Target, a hemin transport protein from Rhodanobacteraceae (possibly one domain of it): MFGWLATHPVALCRRASAPPVQRRCFRMSPLQLTEHLPRLGQVLYVADARPLAALDEPPPGWLVEQCELAPLLHTHWLMAASMVSDDGPREWLECLDRRGNACARLHLLPDTDYLAWDALLAAAAPTPEAARGRHALRAGDACVTRFRRRHLAGLLALGRAAATPISALGRDIALRIAQAEAVKLQWPAIC

Starting binder, a 64-residue minibinder: MREELKRVFAGMSLEETEYWFDFLLRQFRRALREAGVPDAEARYRAAKRFLDEIFEELRRAREA

The site combines target strands carrying R24, S82, V84, P89 and E91 with helices carrying Y114, D118, L169 and I173. The binder lays its second helix across them, while its first and third helices meet the target's N-terminal stretch. All structures and outcomes here are in silico predictions, with nothing measured. Substitutions are always in the binder, and each mutant is compared with the baseline, the best design so far.

E15→Y makes no real difference to predicted binding. Early in the second helix, E15 rests against target L169 and hydrogen-bonds to its backbone. Tyrosine only grazes L169, so that bond appears dispensable.

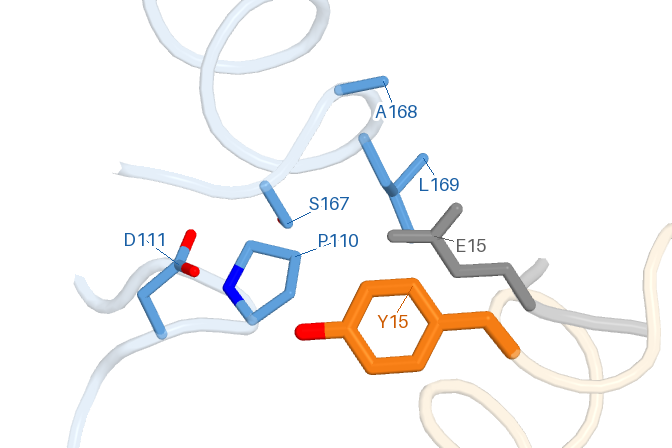
E15→Y beside target P110, S167 and L169, with the old side chain gray, the new one orange and target residues blue. Throughout, dashed lines are the polar contacts of just the one model drawn; some don't hold up in repeat predictions, and the text doesn't count them.

With F28→M, the calculation is indifferent. Methionine keeps the second helix's contact with target W4 and adds target M1, while binder E16 slips off target L169. A flexible hydrophobic chain seems able to replace the ring.

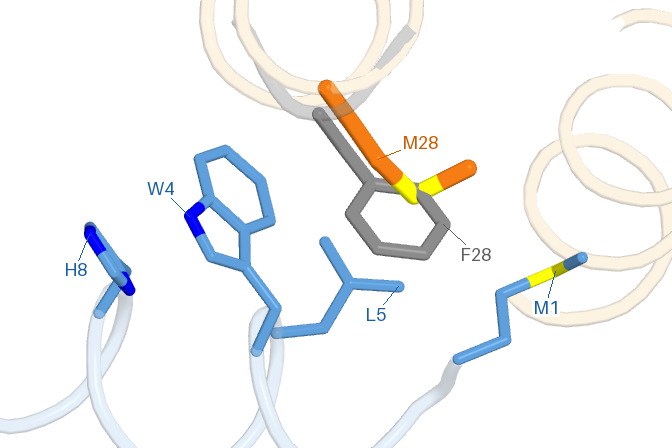
F28→M with target M1, W4, L5 and H8.

L5→S + R26→P is a far poorer predicted binder, and the model cannot place it reliably. Binder L5, in the first helix, only brushes the target, but R26 forms salt bridges with target E91 and D118. Proline removes that charge and probably distorts the central helix, although serine may share the blame.

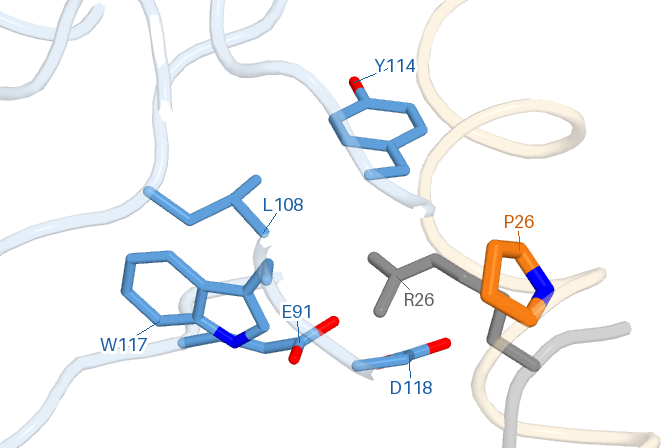
R26→P laid onto the baseline pose, near target E91, Y114 and D118.

The calculation strongly disfavors Y19→V + R30→Y, which has no dependable binding mode. Y19 lies against target P89, P110, L169 and I173 and hydrogen-bonds to the P89 backbone. Valine has neither the reach nor the hydroxyl for this. Replacing R30 also removes salt bridges to target E91 and D118, so the effects cannot be separated.

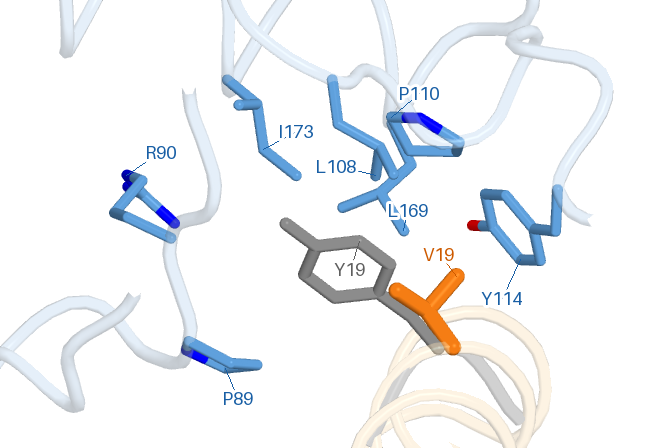
Y19→V laid onto the baseline pose, among target P89, P110, L169 and I173.

R7→N + F9→M is expected to hurt badly, leaving the binder's placement uncertain. In the first helix, R7 sits near the like-charged target R14, and F9 has no lasting target contact. These contacts do not explain the loss, though F9 might support the binder's own fold.

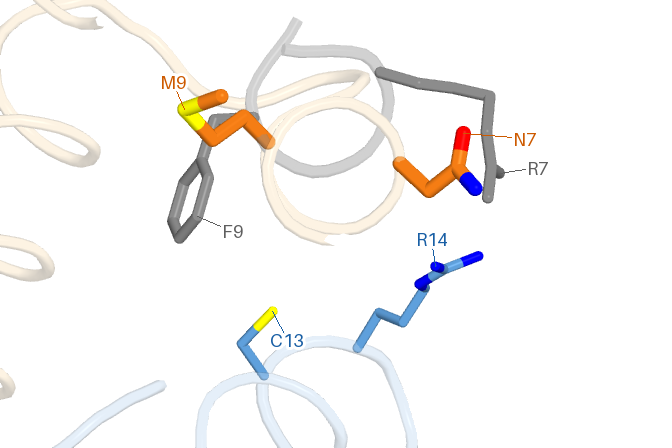
R7→N + F9→M laid onto the baseline pose, near target C13 and R14.

F28→Y leaves predicted binding about level. The ring stays on target W4, and both it and binder A47 now reach target M1. The hydroxyl seems to be accommodated without benefit.

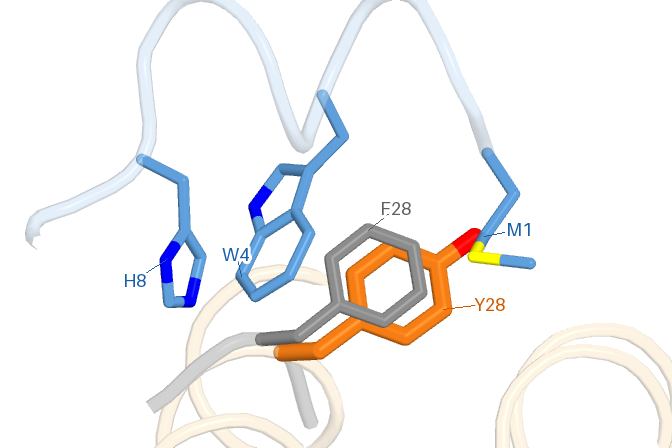
F28→Y with target M1, W4 and H8.

R30→E + F50→W is neither favored nor disfavored. Reversing the charge at position 30 gives up salt bridges to target E91 and D118, but turns a repulsion from target R24 into a salt bridge, plausibly an even trade. In the third helix, tryptophan lies on target F2 and L5 just as phenylalanine does.

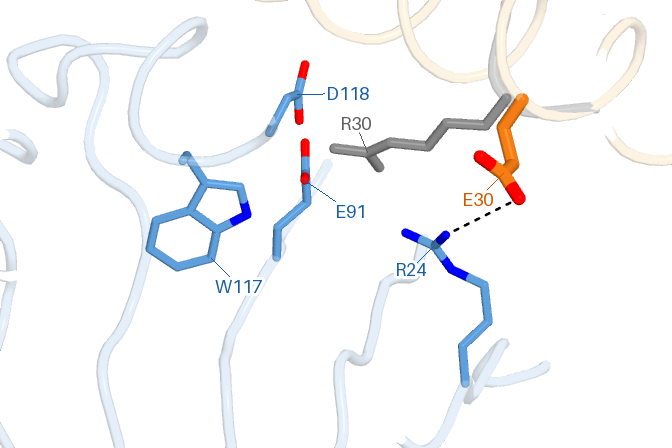
R30→E with target R24, E91 and D118.

For F23→L, the prediction hardly moves. F23 covers target S82, V84, P89 and E91, whereas leucine meets P89, L108 and Y114 in a shifted pose. Binder E15 and Y19 lose their hydrogen bonds to the target backbone, but binder L24 picks up target V84 and binder E16 pairs with target R176, which may compensate.

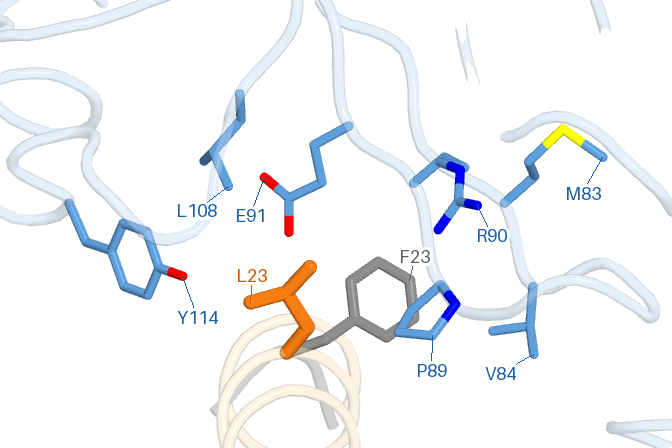
F23→L among target V84, P89, E91, L108 and Y114.

L5→N + E15→S is about as good a predicted binder as the baseline. Asparagine drops the marginal contact at position 5, and serine still touches target L169 without the hydrogen bond. Tolerance of a polar residue at position 5 points toward the proline as the trouble in L5→S + R26→P.

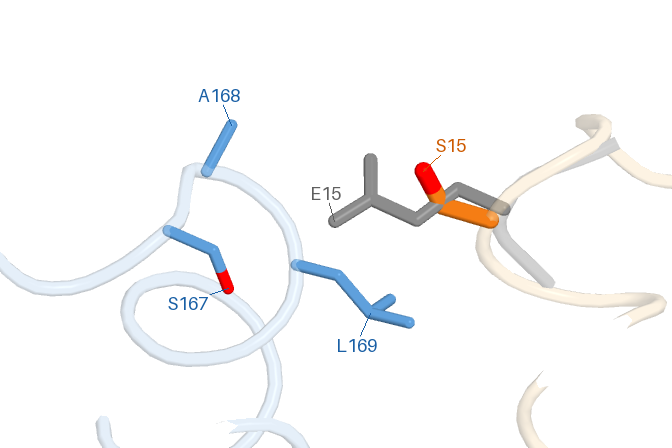
E15→S beside target S167, A168 and L169.

E16→L has little computed effect. Glutamate leans on target L169, while leucine scarcely reaches it, and binder E15 loses its hydrogen bond. Added hydrophobicity apparently earns nothing without a close fit.

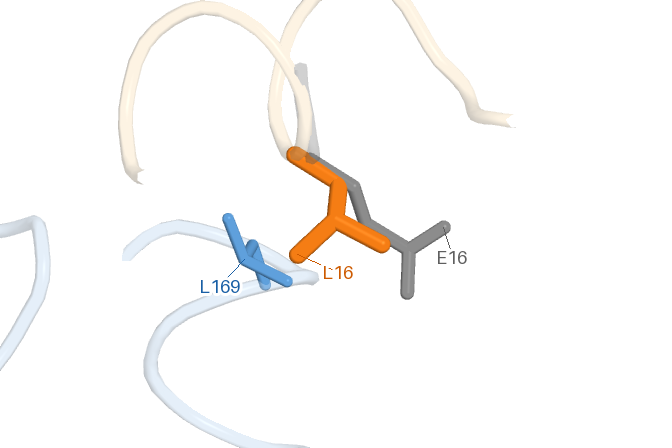
E16→L beside target L169.

F28→I is a poorer predicted binder. Isoleucine loses target W4, and contacts weaken elsewhere: binder L24 leaves target H8, E16 leaves target L169, and the E15 hydrogen bond goes. Since methionine and tyrosine are tolerated, the likely problem is a short, β-branched side chain that cannot span the gap.

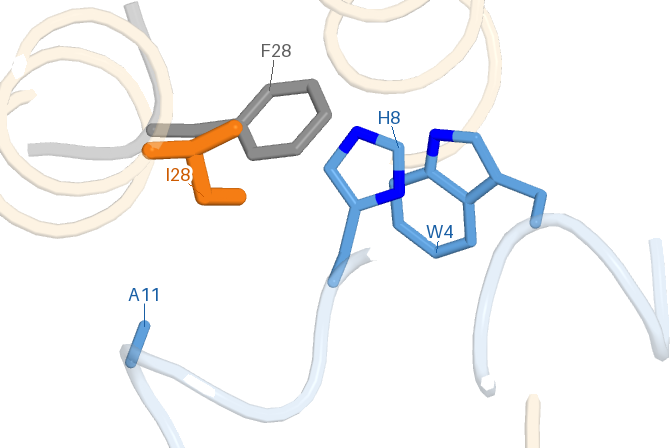
F28→I with target W4, H8 and A11.

Q27→R is heavily disfavored by the calculation, with no convincing docked arrangement. Q27 hydrogen-bonds to target S82 from the middle of the second helix. Arginine is probably too long for this spot, and would bring positive charge near target R24.

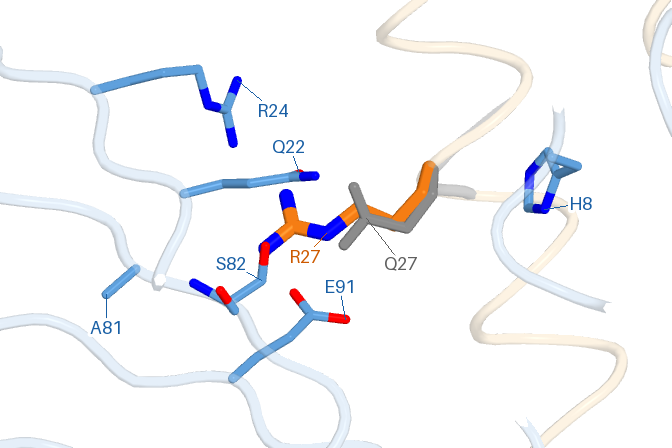
Q27→R laid onto the baseline pose, near target R24, S82 and E91.

F23→I is expected neither to help nor to hurt. Isoleucine keeps target P89 and E91 and trades S82 and V84 for Y114. As with leucine, the E15 and Y19 hydrogen bonds go, binder L24 takes over target V84, and binder E16 pairs with target R176. Position 23 evidently need not be aromatic.

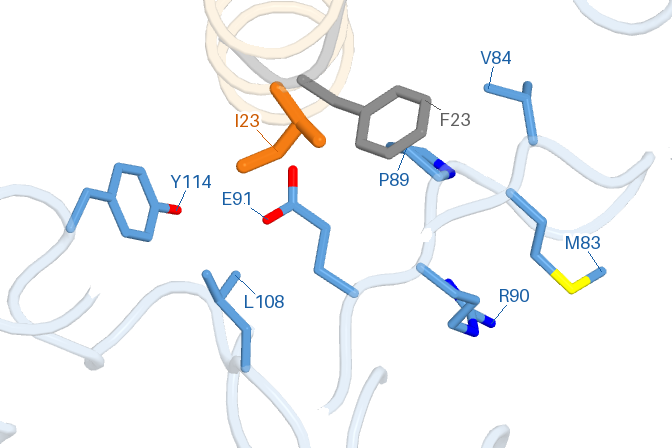
F23→I among target V84, P89, E91 and Y114.

E18→R is a better predicted binder and becomes the baseline. Neither side chain at this second-helix position makes a lasting target contact, and the only other change is that binder M1 leaves target L5. The contacts do not explain the gain, which might come from longer-range electrostatics or the binder's own stability.

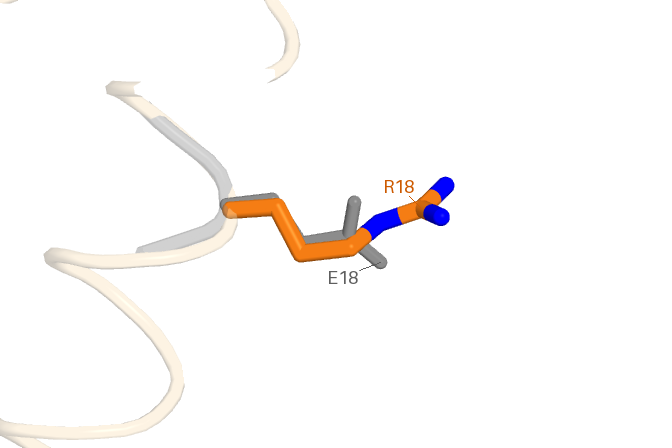
E18→R, with no target residue close enough to be drawn.

On the new baseline, R43→Y is essentially neutral in the calculation. Arginine stays clear of the target, whereas tyrosine reaches from the third helix to target M1. Extra packing on the target's N-terminus again seems to count for little.

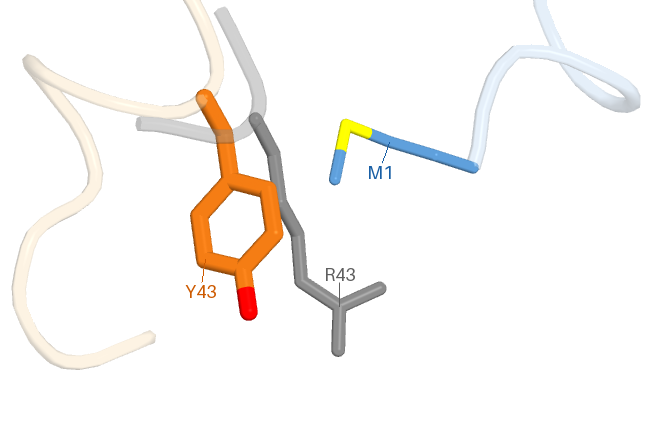
R43→Y beside target M1.

Predicted binding is much the same with L5→I. Binder L5 rests on target P9 in this baseline, and isoleucine lets that contact go at no evident cost.

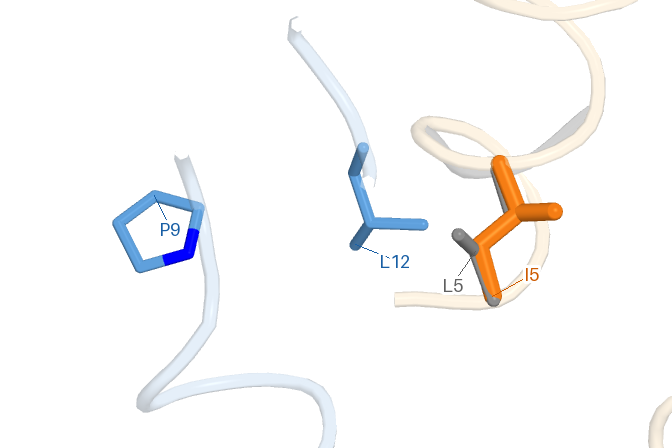
L5→I near target P9 and L12.

D22→L + R30→E is favored by the calculation and is carried forward. Leucine lies on target Y114 as aspartate does, but offers the ring a nonpolar surface and removes a negative charge from the vicinity of target D118. Glutamate at position 30 again replaces repulsion from target R24 with a salt bridge. The pose shifts: binder R29 takes over the pairing with target D118 from R30, R26 settles against target E91, Q27 regains its bond to target S82, and E15 leaves target S167 and L169. Neither substitution is tested alone, and R30→E is neutral alongside F50→W, so the credit belongs to the pair.

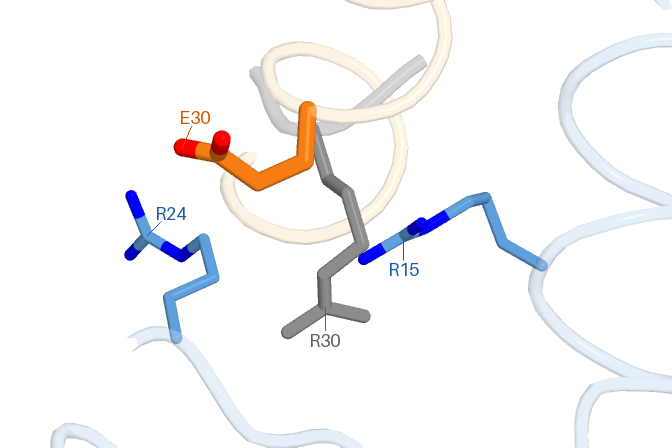
R30→E near target R15 and R24, with the old binder laid onto the new pose.

The best design overall, E18→R + D22→L + R30→E, is a far better predicted binder than the start and has a confidently modelled interface: MREELKRVFAGMSLEETRYWFLFLLRQFREALREAGVPDAEARYRAAKRFLDEIFEELRRAREA

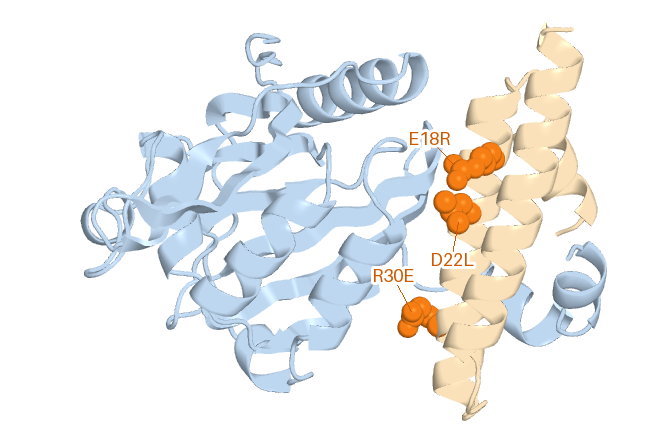
The final complex, with the target pale blue, the binder pale orange and the side chains that differ from the start as orange spheres.

The predictions favor a binder whose second helix carries the interface, with a hydrophobic patch followed by matched charges. In the patch, Y19 spans target P89, P110, L169 and I173, and W20, never varied here, covers target V84, G88 and P89. Position 23 accepts phenylalanine, leucine or isoleucine, and L22 lies on target Y114. Further along, Q27 hydrogen-bonds to target S82, R26 and R29 serve the acidic patch of target E91 and D118, and E30 answers target R24. Arginine is preferred to glutamate at position 18, for reasons that remain unclear.

The calculation disfavors arginine at 27 and isoleucine at 28, where phenylalanine, tyrosine or methionine will do. Proline at 26, valine at 19 and the change at 7 and 9 are also best avoided, although each is seen only in a double mutant. The substitutions tried at 15 and 16, and added contacts with the target's N-terminus, bring no predicted gain.